The target was a helix-turn-helix transcriptional regulator from Flavobacteriales.

Target sequence: MVDKIDFQKALGRRIKDLRETKNVSQAELAALCNFEKSNMNRIESGKTCPSSYTLYKISTALEVKLSEVTSVIS

Starting nanobody, numbered sequentially along the chain: QVQLVESGGGSVQPGGSLRLSCVVSGYTDSIRRLGWFRQVPGKGLEWVSGIDRRNGRAYYADSVKGRFTISQDNAKNTVYLQMNSLKPEDTAMYYCAARAYDYSSGEYYKYWGKGTQVTVSS

Folding the sequences together gives this model.
């Protein structure tokens, strides 16, 4: 079983990897999702656990499936 | 097929204003978002502003919020960047870029213009 902190780090890394593959900056992704850039940085660095709606907004902004964002434990 | 042409760059003194234009031609119905990027020689690209063509929602980097305004005229297939209160730090080559509707692409911005230079100095 993965604890919450390790899960948050894995999820943040996955979001960062997807964003960087698309060549989208943190600033642009945060703007698309209507959050502060600092909130985006906390999510990507694993300092917070985003809600499912936040993950949906991120997936929509990056134009990837929500399943791609949540595929952190294979 | 899709081409982007920027214009409106030039030299101004600090505090001055410029309006950049990006004219989009070709199959423009495939374009979801337009964005402005800038590059200082020796540094990476910096995202500046973007606009969603369908709903007109505008987005800005923190460094330009309150000074720059992005807008669009869909009848002319043109996106504008009104740049007010210009600072020497805004000196860069400015590029227009377009995101097409495409979930399969790895690259978010598929089409790029050649850029227009903005220089802010006394």
């Amino acid at each position: 079983m993965v604890d919450k902190i390790d899960f948050q780090k894995a999820l943040g890394r996955r979001i960062k990897d997807l964003r960087e593959t698309k060549n989208v900056s943190q600033a642009e992704l945060a703007a698309l999702c209507n959050f502060e850039k600092s909130n985006m940085n906390r999510i990507e660095s694993g300092k917070t656990c985003p809600s499912s709606y936040t993950l949906y907004k991120i997936s929509t902004a990056l134009e990837v499936k929500l399943s791609e964002v949540t595929s952190v434990i294979s | 097929q899709v081409q982007l042409v920027e214009s409106g760059g030039g030299s101004v003194q600090p505090g001055g204003s410029l309006r950049l234009s990006c004219v989009v031609s070709g199959y423009t119905d495939s374009i979801r978002r337009l964005g402005w990027f800038r590059q200082v020689p020796g540094k990476g690209l910096e995202w500046v502003s973007g606009i969603d063509r369908r709903n007109g929602r505008a987005y800005y980097a923190d460094s330009v919020k309150g000074r720059f305004t992005i807008s669009q005229d869909n009848a002319k297939n043109t996106v504008y960047l009104q740049m007010n209160s210009l600072k020497p730090e805004d000196t860069a080559m400015y590029y227009c870029a377009a995101r097409a509707y495409d979930y399969s692409s790895g690259e978010y911005y598929k089409y790029w213009g050649k850029g227009t230079q903005v220089t802010v100095s006394s």

Every structure and effect reported here came from computational prediction, and none was measured.

The first step, D102G/S105P/E107Y in the nanobody's CDR3, was predicted to leave affinity about unchanged. Neither the variant nor the starting design could be placed reliably on the target, so there were no contacts to compare. The starting design remained the incumbent.

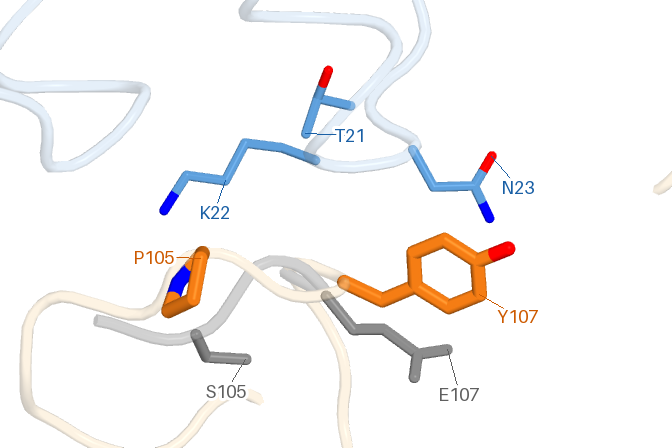
S105P and E107Y with target T21, K22 and N23, showing old side chains in gray, new ones in orange and target residues in blue. Here and below, any dashes link polar atoms that lie close in one sampled model; a bond that most other predictions lack is treated as absent in the text.

K110Y, also in CDR3, gave a worse predicted binder than the incumbent. It traded a positive charge for an aromatic ring, but the binding mode stayed uncertain, leaving no structural explanation. It was dropped.

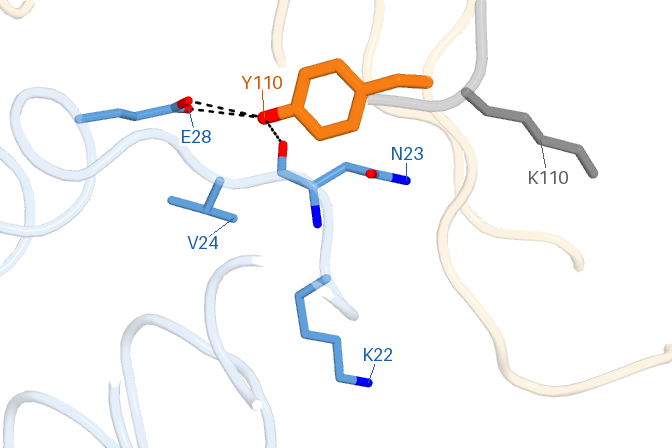
K110Y with target K22, N23, V24 and E28, the old binder overlaid on the new pose.

The CDR2 variant Y59I was predicted to bind better. A well-defined complex appeared, with the isoleucine resting against target A31 and L32. A compact hydrophobic side chain plausibly suited that nonpolar stretch of helix, and this variant became the incumbent.

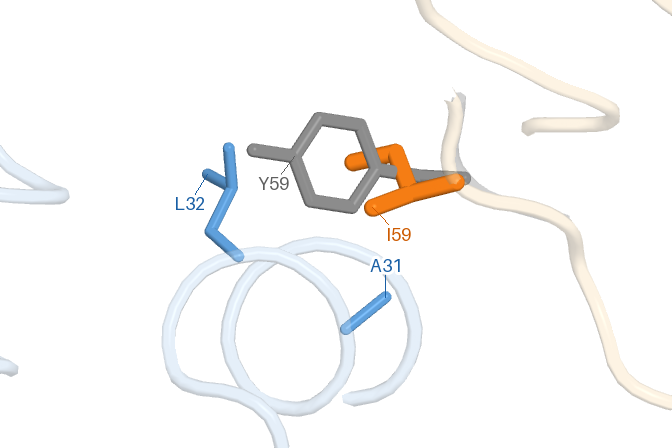
Y59I with target A31 and L32.

Introducing R99Y in CDR3 lowered predicted binding sharply. The arginine had lain against target E63 and formed a salt bridge with it, and with tyrosine the pose became uncertain. This arrangement probably depended on the charge pair, so R99 stayed.

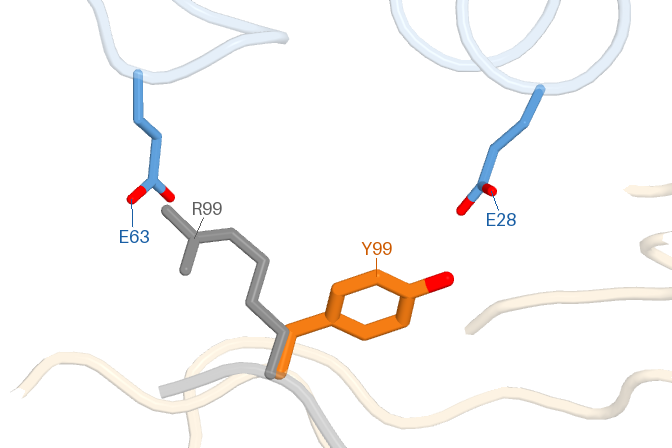
R99Y with target E28 and E63, the variant overlaid on the earlier pose.

The R32S substitution in CDR1 was neutral for predicted binding. Neither arginine nor serine touched the target consistently, which fitted the lack of effect. The incumbent was unchanged.

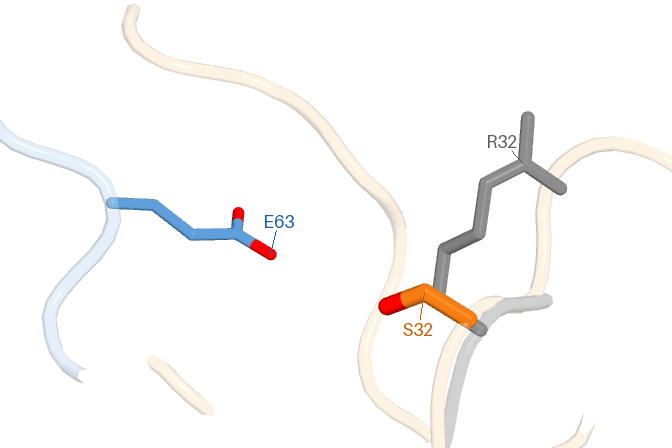
R32S with target E63.

The binder with D52I/R99Y/K110Y was expected to bind more tightly than the incumbent, and replaced it. In CDR2, D52 had made no lasting contact, whereas I52 met target L32. Y99 gave up the salt bridge but nestled against target K22, L62 and E63, hydrogen bonding to the L62 backbone. Y110, replacing a lysine with no stable partner, lay against target N23 and E28 and hydrogen bonded to the latter.

The nanobody also shifted. Its R32 reached target E63, and its R33 gained a salt bridge to target E28 and a hydrogen bond to the A61 backbone. Meanwhile, binder Y103 left target E63, and Y108 lost its earlier packing and backbone-to-backbone bond with target K22. Both tyrosine substitutions had hurt individually in earlier backgrounds, so their value seemed to depend on context, but no single substitution could take the credit.

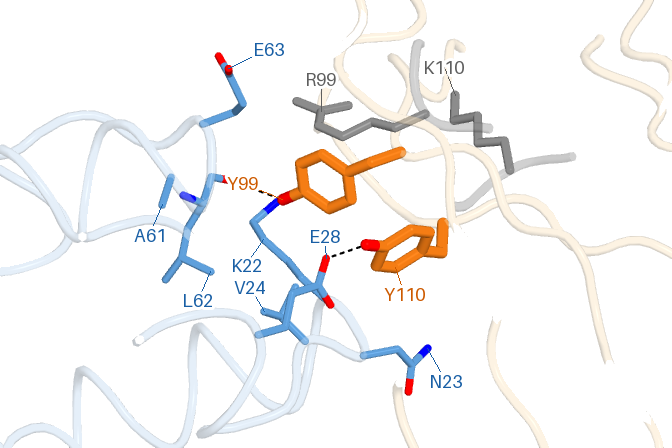
R99Y and K110Y with target K22, N23, V24, E28, A61, L62 and E63.

Y109S in CDR3 came out as making little difference to predicted affinity. The tyrosine's contacts with target T21 and K22 disappeared, but so did a close approach between binder E107 and target E68. Relief of that repulsion may have offset the loss, or the ring may have contributed little. Y109 stayed.

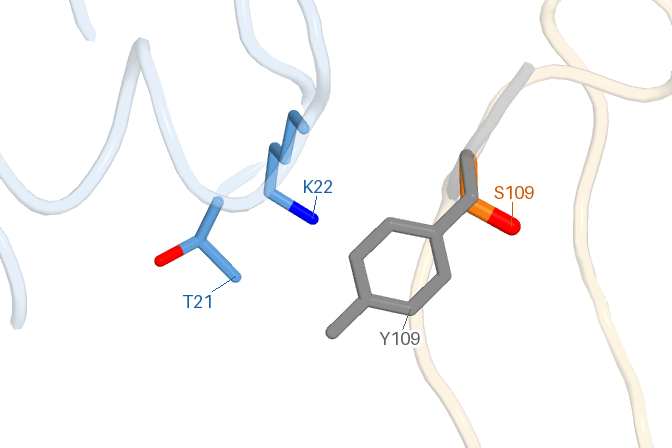
Y109S with target T21 and K22.

Y108Q, next door, gave a far worse predicted binder and was rejected. Y108 had a backbone hydrogen bond to target K22 and leaned against E63, while the glutamine variant had no dependable pose. Glutamine could offer the same backbone, which suggested that the ring mattered.

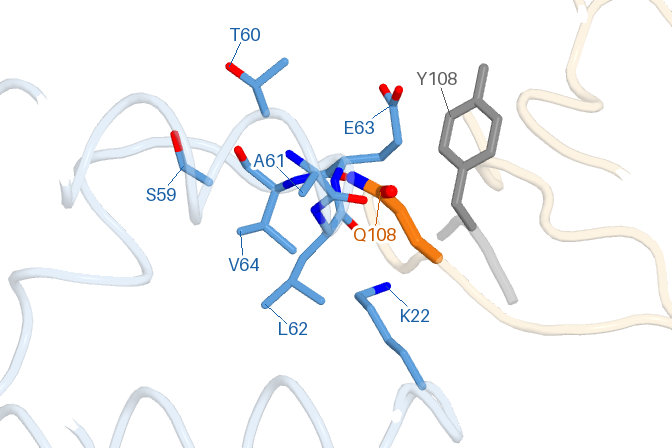
Y108Q with target K22 and S59 through V64, the variant overlaid on the earlier pose.

The Y108W variant was also predicted to bind far worse, again without a settled position on the target. Aromaticity alone was apparently insufficient. Tryptophan may have been too bulky beside target K22 and E63, and tyrosine was retained.

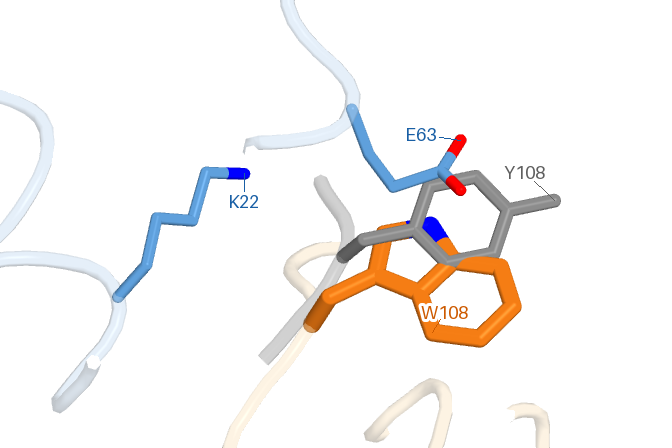
Y108W with target K22 and E63.

Introducing I52V/Y99R/Y109F greatly reduced predicted binding and left the complex ill defined. The substitutions shortened the side chain touching target L32, removed the ring beside K22, L62 and E63, and took the hydroxyl off the ring near T21. Since binder position 109 had tolerated serine, 52 and 99 were likelier causes, though neither was isolated. All three were discarded.

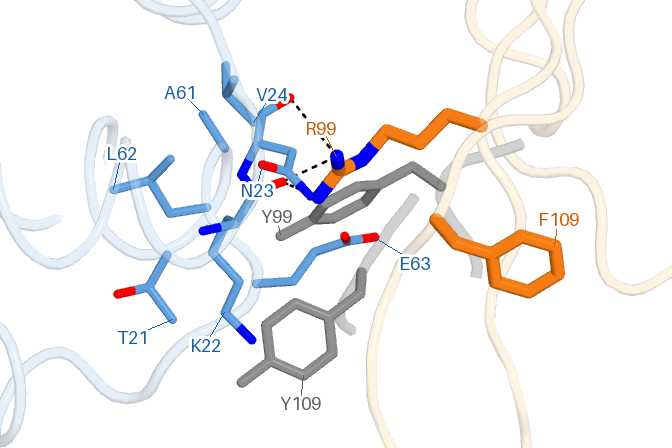
Y99R and Y109F with target T21 through V24 and A61 through E63.

The R33S substitution in CDR1 badly hurt predicted binding, and no reliable pose survived. The arginine had paired with target E28, touched L32 and hydrogen bonded to the A61 backbone. Serine presumably lacked the reach and charge to link those sites, so R33 stayed.

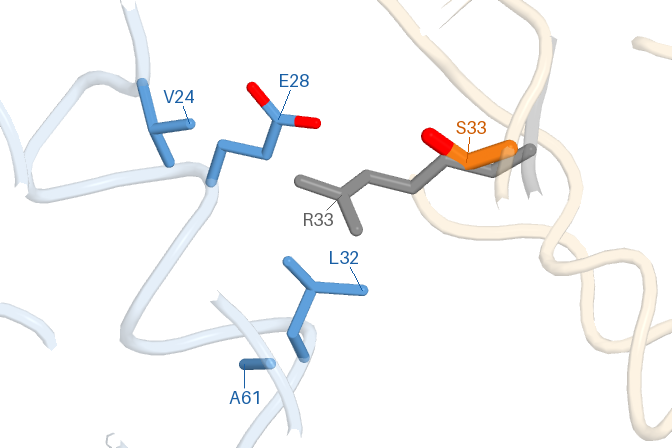
R33S with target V24, E28, L32 and A61, the variant overlaid on the earlier pose.

The binder with the reversion I59Y was expected to bind about as tightly as the incumbent. Tyrosine covered target A31 and L32 just as isoleucine had. Isoleucine's earlier advantage thus seemed to fade once other contacts supported the interface, though I59 was kept.

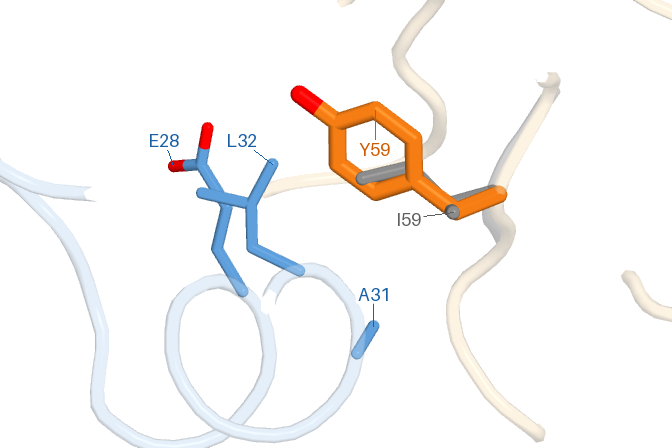
I59Y with target E28, A31 and L32.

Y99H registered as a predicted loss of affinity and was dropped. Histidine hydrogen bonded to the backbone of target K22 and N23, but lost tyrosine's packing and its bond to L62. Binder R32 left target E63, R33 lost its bond to target A61, and E107 lost a salt bridge to target K22. Binder D62 gained a bond to the target K37 backbone but also pressed against the like-charged E36. The smaller ring apparently held this region less well.

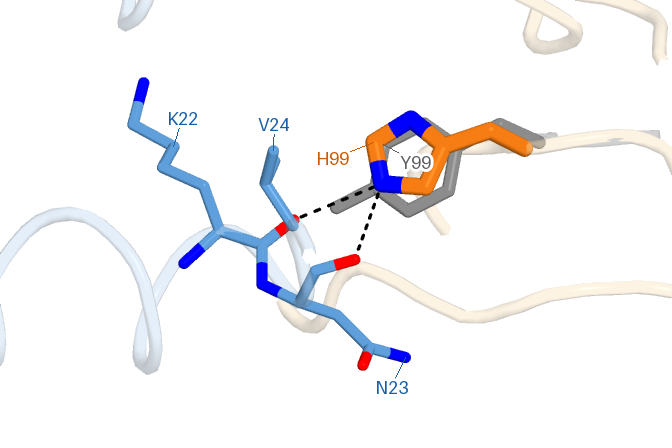
Y99H with target K22, N23 and V24, the old binder overlaid on the new pose.

R32L/I59T/Y109S gave a much worse predicted binder, with no trustworthy pose, and was rejected. Leucine removed R32's salt bridge to target E63, threonine put a polar group where I59 had met target A31 and L32, and serine removed the ring at 109. Y109S alone had been neutral, pointing toward the other two or the combination.

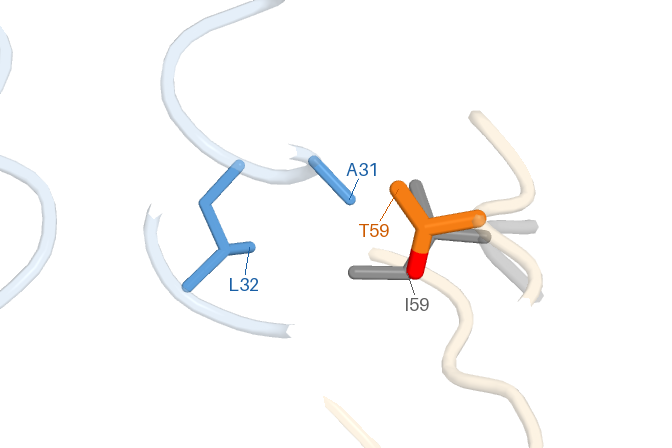
I59T with target A31 and L32.

The R32S variant, now made in the newer background, was predicted to bind far better and became the incumbent. Serine replaced the salt bridge to target E63 with a hydrogen bond while staying in contact. A short polar side chain may have fitted there more comfortably than a long, flexible one. When the same substitution had been neutral, this position had not been engaging the target.

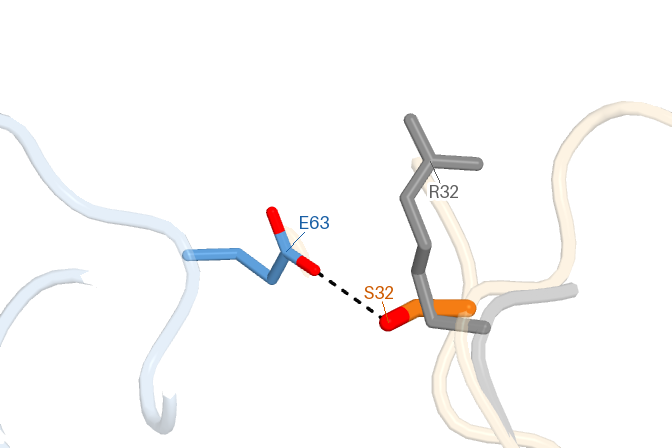
R32S with target E63.

Introducing Y108G lowered predicted binding steeply, and it was not kept. The contact with target E63 vanished, the backbone hydrogen bond moved from target K22 to N23, and the nanobody shifted. Binder Y99 and Y101 gained bonds to target K22, and Y99 touched V24, but S32 lost target E63 and R33 lost target A61. Together with the glutamine and tryptophan results, this suggested that tyrosine's particular shape held the loop in register.

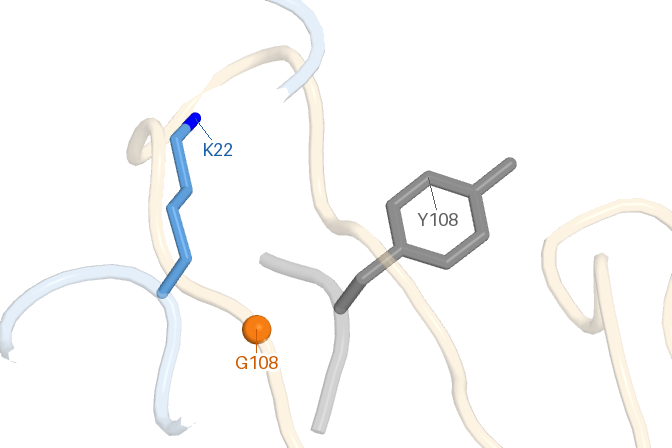
Y108G with target K22, the old binder overlaid on the new pose.

The best design overall carried R32S/D52I/Y59I/R99Y/K110Y. It had a confidently modelled interface and was predicted to bind far better than the start.

Final sequence: QVQLVESGGGSVQPGGSLRLSCVVSGYTDSISRLGWFRQVPGKGLEWVSGIIRRNGRAIYADSVKGRFTISQDNAKNTVYLQMNSLKPEDTAMYYCAAYAYDYSSGEYYYYWGKGTQVTVSS

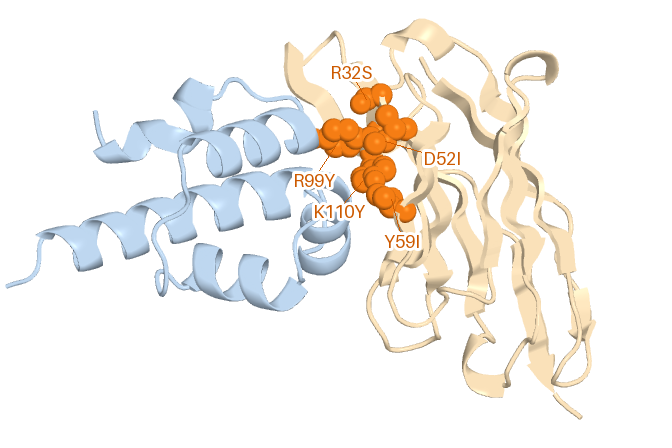
The final complex, with the target pale blue, the binder pale orange and side chains differing from the start as orange spheres.

On the target helix bearing A27, E28, A31 and L32, the predictions favored hydrophobic cover from binder I52 and from isoleucine or tyrosine at 59. Framework W47 and the bonds from binder R57 to the target backbone completed that patch, though neither was varied. Target E28 was best served by a long, positive side chain at binder position 33, which also reached the target A61 backbone, with Y110 adding a hydrogen bond to E28.

Around target K22, L62 and E63, the predictions favored tyrosines at binder positions 99 and 108 and a small hydrogen bond donor at 32, with binder E107 pairing with K22. Position 109 was more forgiving. The substitutions to avoid in this pose were shortening R33, putting histidine at 99, and making Y108 smaller or larger. Those preferences depended on the background, so a substitution that did nothing or hurt in one pose could be worth retesting in another.